A tryptophan in a loop of this bacterial DUF192 domain-containing protein marks the site where a 122-residue nanobody is modelled to bind. All structures here are computed, and the effects on binding are a model's estimates rather than measurements.

Target sequence: MKIRTHLKSGMKLVDMKLCGTSLQVEVASTPAEKQKGLMFRQALPENQGMLFRFNKPQQVSFWMDNTAIPLDVGFFTGDGKLREVHSLKPFDLNSVSSKRKDIQYALEVNRGWFKHHCQ

Starting nanobody: QVQLQESGGGLVQAGGSLRLSCAASGNLSRYFAAGWYRQAPGKEREFVAGIFNDGDTYYADSVKGRFTISRDNAKNTVYLQMNSLKPEDTAVYYCAVIEMNTDGAYGGYSYWGQGTQVTVSS

Backbone model:
Amino acid sequence: MKIRTHLKSGMKLVDMKLCGTSLQVEVASTPAEKQKGLMFRQALPENQGMLFRFNKPQQVSFWMDNTAIPLDVGFFTGDGKLREVHSLKPFDLNSVSSKRKDIQYALEVNRGWFKHHCQ
Amino acid sequence: QVQLQESGGGLVQAGGSLRLSCAASGNLSRYFAAGWYRQAPGKEREFVAGIFNDGDTYYADSVKGRFTISRDNAKNTVYLQMNSLKPEDTAVYYCAVIEMNTDGAYGGYSYWGQGTQVTVSS
């Protein structure tokens, strides 16, 4: 695993493999990092994303009011298995919530990434 | 429910400067983030600049190096210093503040001002 600091965020940028594809992710672990998310970003490079880590199994919800990038979010259980994929509509006033209550990771990527790589 | 009032807009020559202010009716220190957006006629609203409560800032590529966002919690005011203005910067500028969602959802609720016109003549 190759660790780099993201230039603007200060979060760790790590390499990961998902669905046979390499991607680089910023890891949001602290409450402040998770709350900031991709807020105020104008673009997300191809095969980059943000990985949210939660301290316990839970239902998670995401709000897109302040995010302009068209995104999909994948929800994972603690064993690293992808359980749900949802589309996140930019500037949508409605939150997107996991159906499961045992989510420990969320991965935000560009819209269509999961469909293109994980089919 | 916070009320936001933008001011400082106007007509300016290309290359000039303006400072926008956004006065909040409530205690600005309670808001997680604040930002400036703009909308030109016939175009979608676009992000200009944002600032988090810890001082971290973000700028649209089109304004980097020319615009500076700041906040003064004692005065309940968010500022946008705009230098080296271009005709392309002509738009209505909107201030927003972001309150943390208390329901456990990540992200927040945005509150918007009414906007102030900036016109940059060539």
């Amino acid at each position: 695993m190759k660790i780099r600091t993201h230039l603007k965020s200060g979060m760790k940028l790590v390499d990961m493999k998902l669905c046979g594809t390499s991607l680089q992710v910023e890891v949001a672990s602290t409450p402040a990092e998770k709350q900031k998310g991709l807020m105020f970003r104008q673009a997300l490079p191809e095969n980059q994303g943000m990985l949210f880590r939660f301290n316990k199994p839970q239902q998670v919800s995401f709000w897109m009011d302040n995010t302009a990038i068209p995104l999909d979010v994948g929800f994972f259980t603690g064993d690293g298995k992808l359980r749900e994929v949802h589309s996140l509509k930019p500037f949508d006033l409605n939150s997107v919530s996991s159906k499961r209550k045992d989510i420990q990771y969320a991965l935000e990527v560009n819209r269509g990434w999961f469909k293109h790589h994980c089919q | 429910q916070v009320q936001l009032q933008e001011s400082g807009g106007g007509l300016v020559q290309a290359g000039g400067s303006l400072r926008l202010s956004c006065a909040a009716s409530g205690n600005l220190s309670r808001y997680f983030a604040a930002g400036w957006y703009r909308q030109a006629p016939g175009k979608e609203r676009e992000f200009v600049a944002g600032i988090f409560n810890d001082g971290d800032t973000y700028y649209a590529d089109s304004v980097k190096g020319r615009f500076t966002i700041s906040r003064d919690n004692a005065k309940n005011t968010v500022y946008l210093q705009m230098n080296s203005l271009k005709p392309e910067d002509t738009a209505v500028y909107y201030c927003a503040v972001i309150e943390m969602n208390t329901d456990g959802a990540y992200g927040g609720y945005s509150y918007w001002g009414q906007g102030t016109q900036v016109t940059v003549s060539s």

Numbering is sequential along each chain, not by an antibody scheme. At the start, the nanobody's Phe32, Ala33, Phe47, Phe52, Tyr58 and Ile98 gather around the target's Met39 and Phe40, while its Asp54 and Asp56 form salt bridges with the target's Lys36. CDR3 runs along the target's Ser61 to Asp65, which includes that tryptophan, Trp63. All mutations are in the nanobody.

The first mutant combines G108D and Y109H in CDR3, and predicted affinity is essentially unchanged. Asp108, like the glycine, only grazes the target's Trp63 and Asp65, and His109 rests on Trp63 as the tyrosine did. Small gains and losses elsewhere seem to cancel, and the starting design stays.

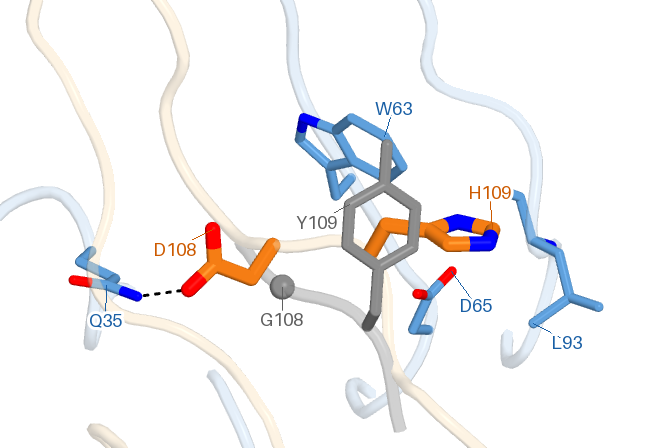
G108D and Y109H near the target's Gln35, Trp63 and Asp65, with old side chains gray, new ones orange and target residues blue. Dashes in these pictures mark polar contacts in a single prediction; the text follows the consensus of the predictions, so the two can differ.

With F52R and D54I in CDR2, the modelled interface deteriorates sharply, and no reliable pose emerges. The nanobody's Phe52 lay against the target's Lys36, Met39 and Phe40, and Asp54 paired with that lysine. Putting a positive charge beside Lys36 while removing an acidic partner is a plausible cause.

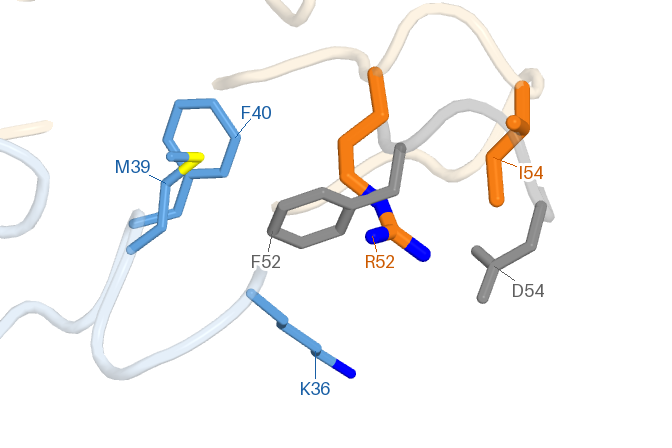
F52R and D54I with the target's Lys36, Met39 and Phe40.

Y58D in CDR2 with A105T in CDR3 is predicted to weaken binding greatly. Tyr58 covered the target's Lys8, Phe40 and Arg41, and Ala105 touched its Ser61. The model cannot place this mutant with confidence, so the cause is uncertain, though a carboxylate may be a poor neighbor for the ring of Phe40.

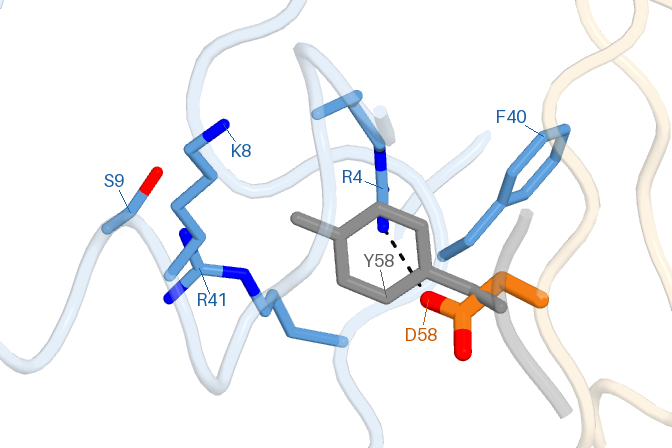
Y58D with the target's Lys8, Phe40 and Arg41.

M100R and D103E, both in CDR3, bring a large increase in predicted affinity. Arg100 has less contact with the target's Gln35 than the methionine had, while the longer Glu103 reaches a hydrogen bond with the target's Gln58 where the aspartate had no steady partner. In the framework, the nanobody's Tyr37 and Arg45 gain contact with the target's Asn66 and Phe91, respectively. These shifts only partly explain so large a gain. The pair is carried forward as the best design so far.

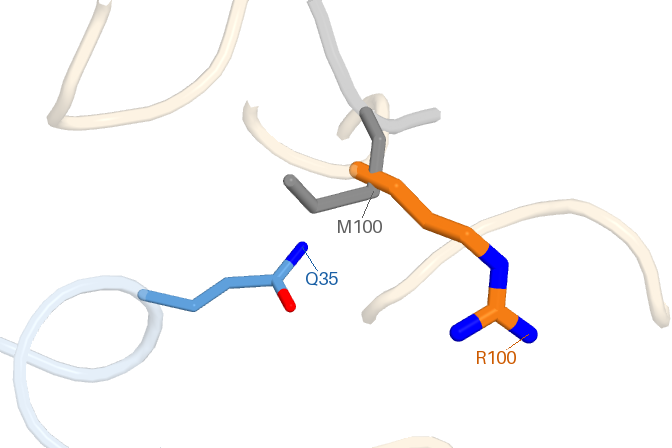
M100R beside the target's Gln35.

F32W in CDR1 with G108I in CDR3 is computed to be strongly unfavorable, leaving no dependable pose. Phe32 fitted against the target's Gln35, Lys36 and Met39, and Gly108 lay lightly alongside its Trp63, Asp65 and Asn66. Both replacements add bulk, and either could crowd the interface.

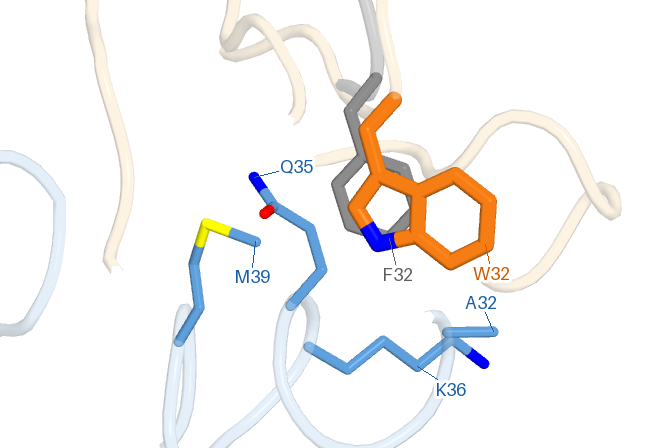
F32W with the target's Gln35, Lys36 and Met39.

Pairing A34V in CDR1 with F52R is expected to hurt badly, and the placement of the nanobody becomes uncertain. Ala34 only brushed the target's Phe40. Arginine at nanobody position 52 has now fared poorly with two different partners, which suggests that the phenylalanine's nonpolar contact with Met39 and Phe40 matters.

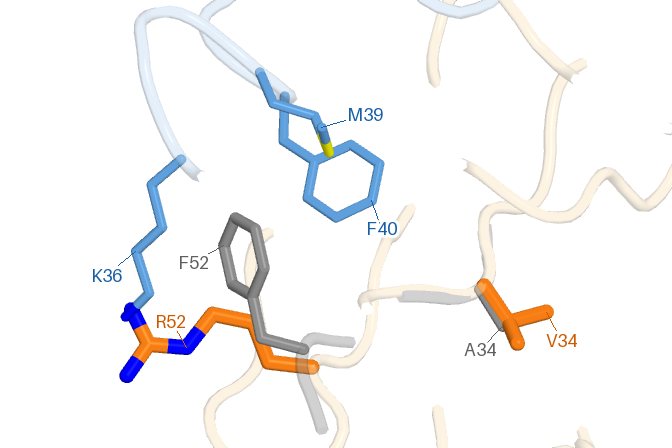
F52R and A34V, overlaid on the earlier pose, with the target's Lys36, Met39 and Phe40.

Y58S and G107N leave the modelled interface about as good as before. Ser58 still touches the target's Phe40 and hydrogen-bonds to its backbone, so a ring appears dispensable at this position. In CDR3, Asn107 adds hydrogen bonds to the target's Trp63 backbone, Asn66 and Glu108, but the nanobody's Lys64 comes near the like-charged target Lys8. New hydrogen bonds may merely repay the cost of displacing water. Neither mutation is kept.

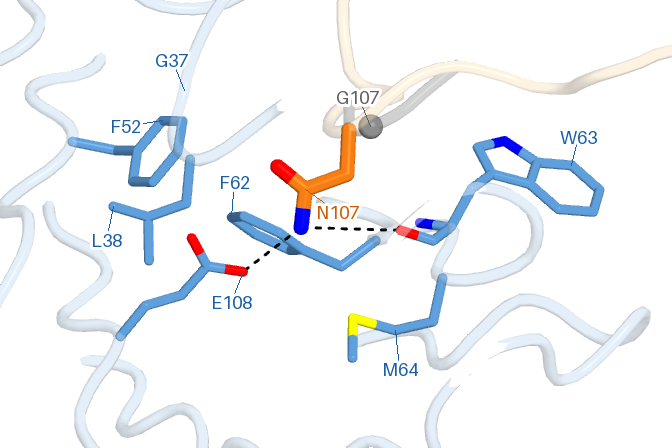
G107N among the target's Phe62, Trp63, Met64 and Glu108.

Predicted affinity decreases steeply with G50I in CDR2 and I98L in CDR3, and the model settles on no clear pose. Gly50 sat at the edge of the target's Phe40, and Ile98 fitted against its Met39, Phe40 and Asn66. An isoleucine may take space that Phe40 needs, or leucine's different branching may spoil the fit.

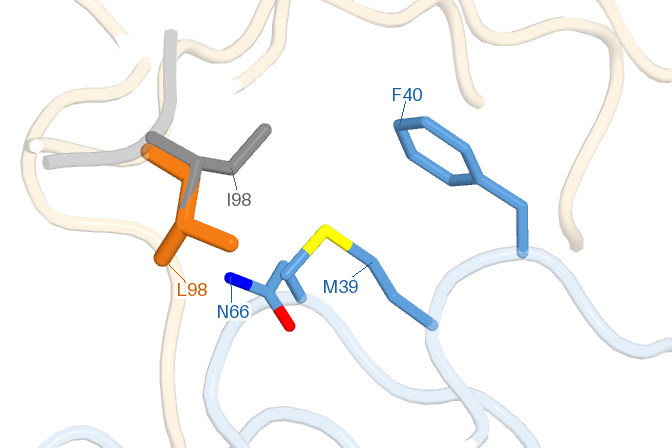
I98L, overlaid on the earlier pose, with the target's Met39, Phe40 and Asn66.

A33Y in CDR1 with G108L is also predicted to weaken binding greatly, with no trustworthy structure to inspect. Ala33 already touched the target's Phe40, so a tyrosine probably has little room. Leucine replaces a glycine whose flexibility may help CDR3 pass the target's Trp63.

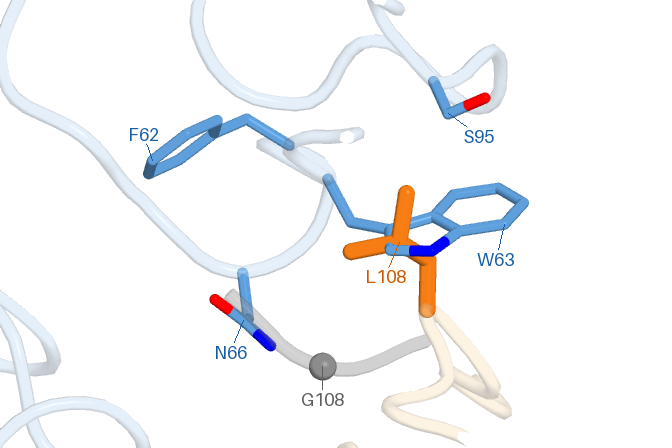
G108L, overlaid on the earlier pose, with the target's Phe62, Trp63 and Asn66.

The combination of A34P and F52L is computed to be highly unfavorable and yields no convincing pose. Leucine keeps nanobody position 52 nonpolar but offers less surface to the target's Lys36, Met39 and Phe40. Proline removes a backbone NH and could distort the strand beside Phe40, so this mutant does not show that leucine alone is harmful.

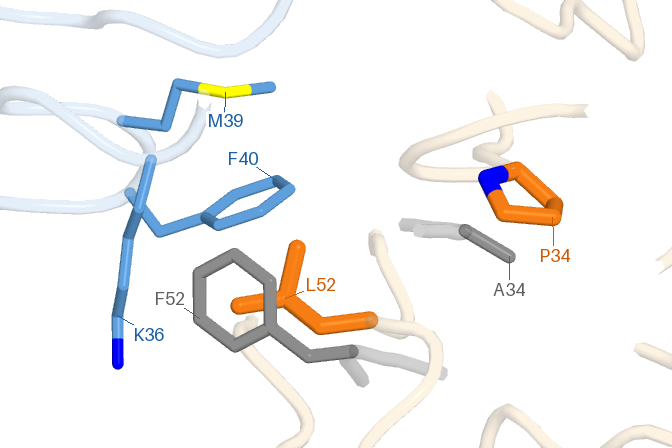
F52L and A34P with the target's Lys36, Met39 and Phe40.

Under F32Y and R100F, the modelled interface deteriorates severely and the pose is left in doubt. Tyrosine adds a hydroxyl where Phe32 met the target's Gln35, Lys36 and Met39, and phenylalanine replaces a flexible, charged side chain at the edge of Gln35. The earlier contacts do not reveal which change is responsible.

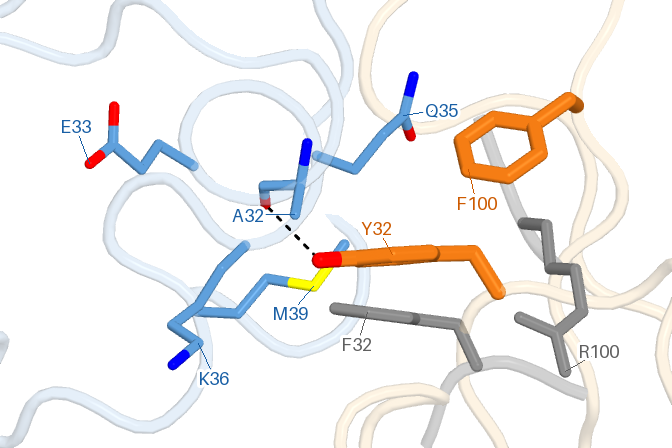
F32Y and R100F with the target's Gln35, Lys36 and Met39.

Y106N and Y109A in CDR3 are predicted to strengthen binding. Tyr106 lay against the target's Lys34, Phe54 and Phe62 and paired its backbone with Ser61 and Trp63. Asn106 keeps the Phe62 contact and hydrogen-bonds to the target's Thr67 and Glu108 and to the backbone of Lys34, Leu38 and Trp63, which suggests a polar pocket well suited to a small amide. The nanobody's Ala105 now pairs with the target's Ser61 and Trp63 and touches its Phe52 and Phe62, while Ala109 still reaches Trp63. Both mutations join the best design so far.

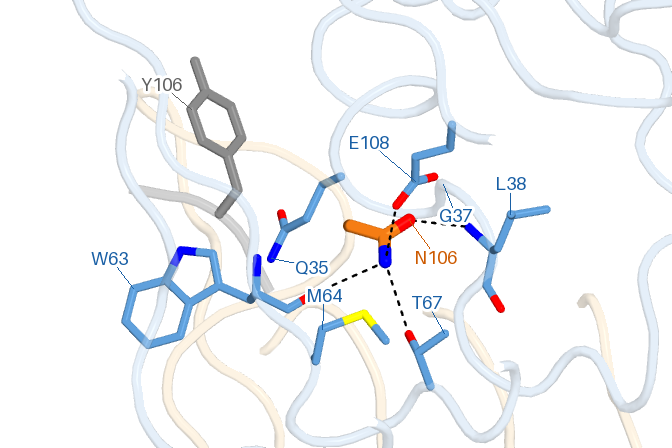
Y106N, with the old binder overlaid on the new pose, among the target's Leu38, Trp63, Thr67 and Glu108.

R100Q with G108I causes a large decrease in predicted affinity. Gln100 skims the target's Gln35 much as the arginine did, and Ile108 gains contact with its Trp63. However, the nanobody's Asn106, Gly107 and Ala109 lose their contacts with the target's Phe62, Gln35 and Trp63, respectively. The branched side chain may unsettle its neighbors in the loop, though losing the arginine's charge could also contribute.

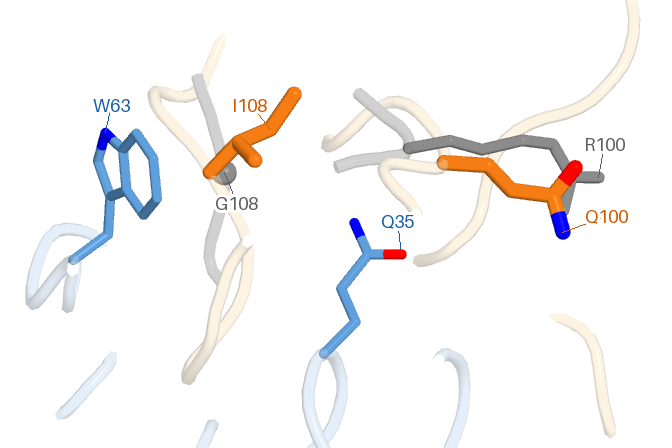
G108I and R100Q with the target's Gln35 and Trp63.

With N101R and A105F in CDR3, the modelled interface improves. Arg101 gives up the asparagine's contacts with the target's Gln35 to lie on Trp63 and form a salt bridge with Asp65, while the nanobody's Arg100 settles against Gln35. Phe105 keeps the backbone pairing and extends the alanine's contacts with the target's Phe52 and Phe62 to Lys34, Phe54 and Val60. Filling this largely aromatic pocket and matching the nearby acid could both help. This becomes the best design so far.

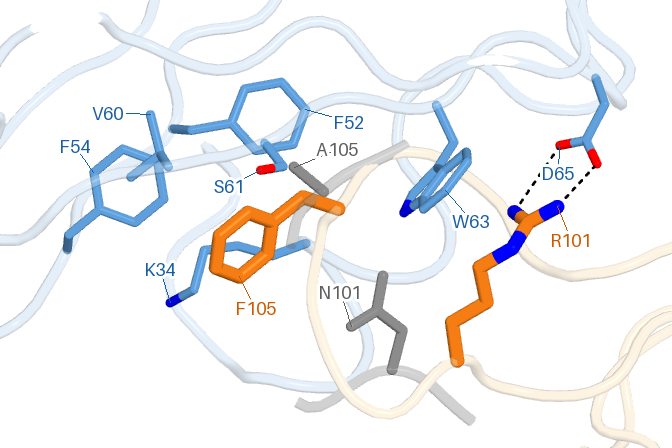
A105F and N101R with the target's Phe52, Phe54, Val60, Trp63 and Asp65.

I98V together with A109Y is expected to hurt. The shorter Val98 keeps the target's Met39 but no longer reaches Asn66, and Tyr109 comes no closer to real contact with Asp65 than the alanine did. The nanobody's Asn106 also loses the target's Phe52 and Glu108, hinting that the loop sits less snugly. The pair is set aside.

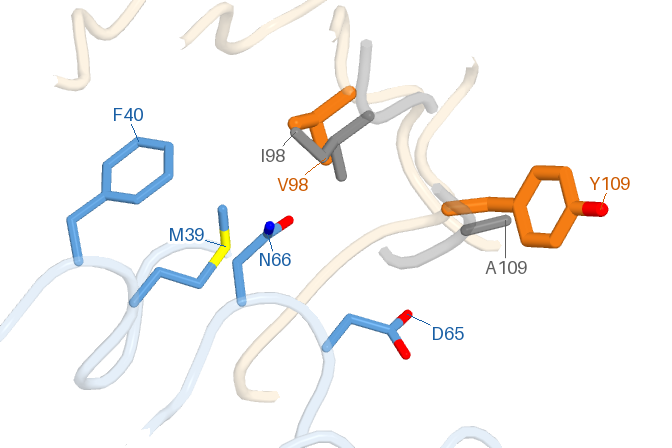
I98V and A109Y with the target's Met39, Phe40, Asp65 and Asn66.

F32L and F105S are predicted to weaken binding substantially. Leu32 retains the contacts with the target's Gln35 and Met39. Ser105 still touches the target's Phe52, Phe54 and Phe62, but loses Lys34 and Val60 and trades the backbone pairing for a side-chain hydrogen bond to the Ser61 backbone. Neighboring Asn106 loses its bond to the target's Thr67. An underfilled pocket is the likelier explanation, although the leucine is not tested alone.

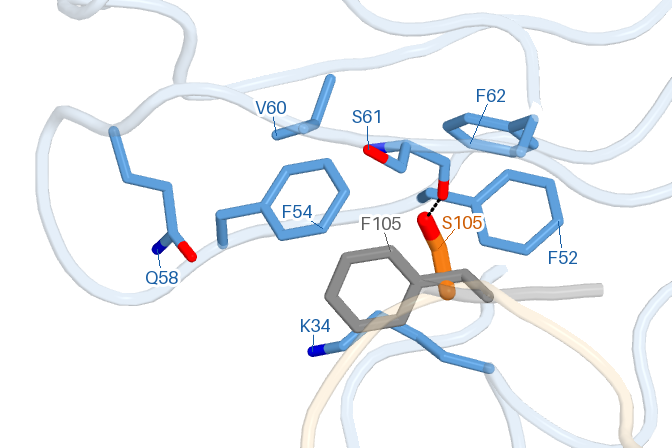
F105S with the target's Phe52, Phe54, Val60, Ser61 and Phe62.

The best design overall carries M100R, N101R, D103E, A105F, Y106N and Y109A, all in CDR3. Its interface is confidently modelled, and its predicted affinity is far above that of the start.

Final nanobody: QVQLQESGGGLVQAGGSLRLSCAASGNLSRYFAAGWYRQAPGKEREFVAGIFNDGDTYYADSVKGRFTISRDNAKNTVYLQMNSLKPEDTAVYYCAVIERRTEGFNGGASYWGQGTQVTVSS

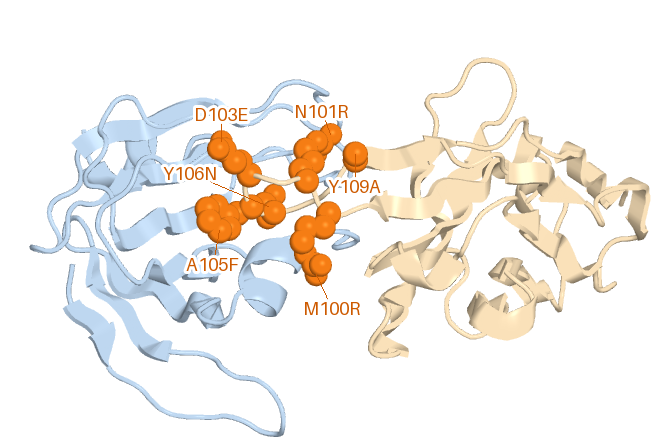
The final complex, with the target pale blue, the nanobody pale orange and side chains that differ from the start as orange spheres.

Because mutations came in pairs, preferences at single positions remain inferences. Around the target's Met39 and Phe40, the predictions favor the original nonpolar fit: nanobody Phe32, Phe47, Phe52 and Ile98, with small residues at 33, 34 and 50, and Asp54 and Asp56 facing the target's Lys36. Nanobody position 58 accepts tyrosine or serine.

In CDR3, they favor an aromatic ring at 105 for the pocket of target Phe52, Phe54, Val60 and Phe62, with backbone pairing to Ser61 and Trp63. Next to it they favor a small amide at 106 reaching the target's Thr67 and Glu108, arginine at 101 across Trp63 and Asp65, and arginine at 100 beside Gln35. Glu103 and Ala109 come with improved designs but have less clear roles. The changes to avoid, on these predictions, are added bulk around the target's Phe40, a positive charge at nanobody position 52, a bulky aliphatic residue at 108 and a small polar residue at 105.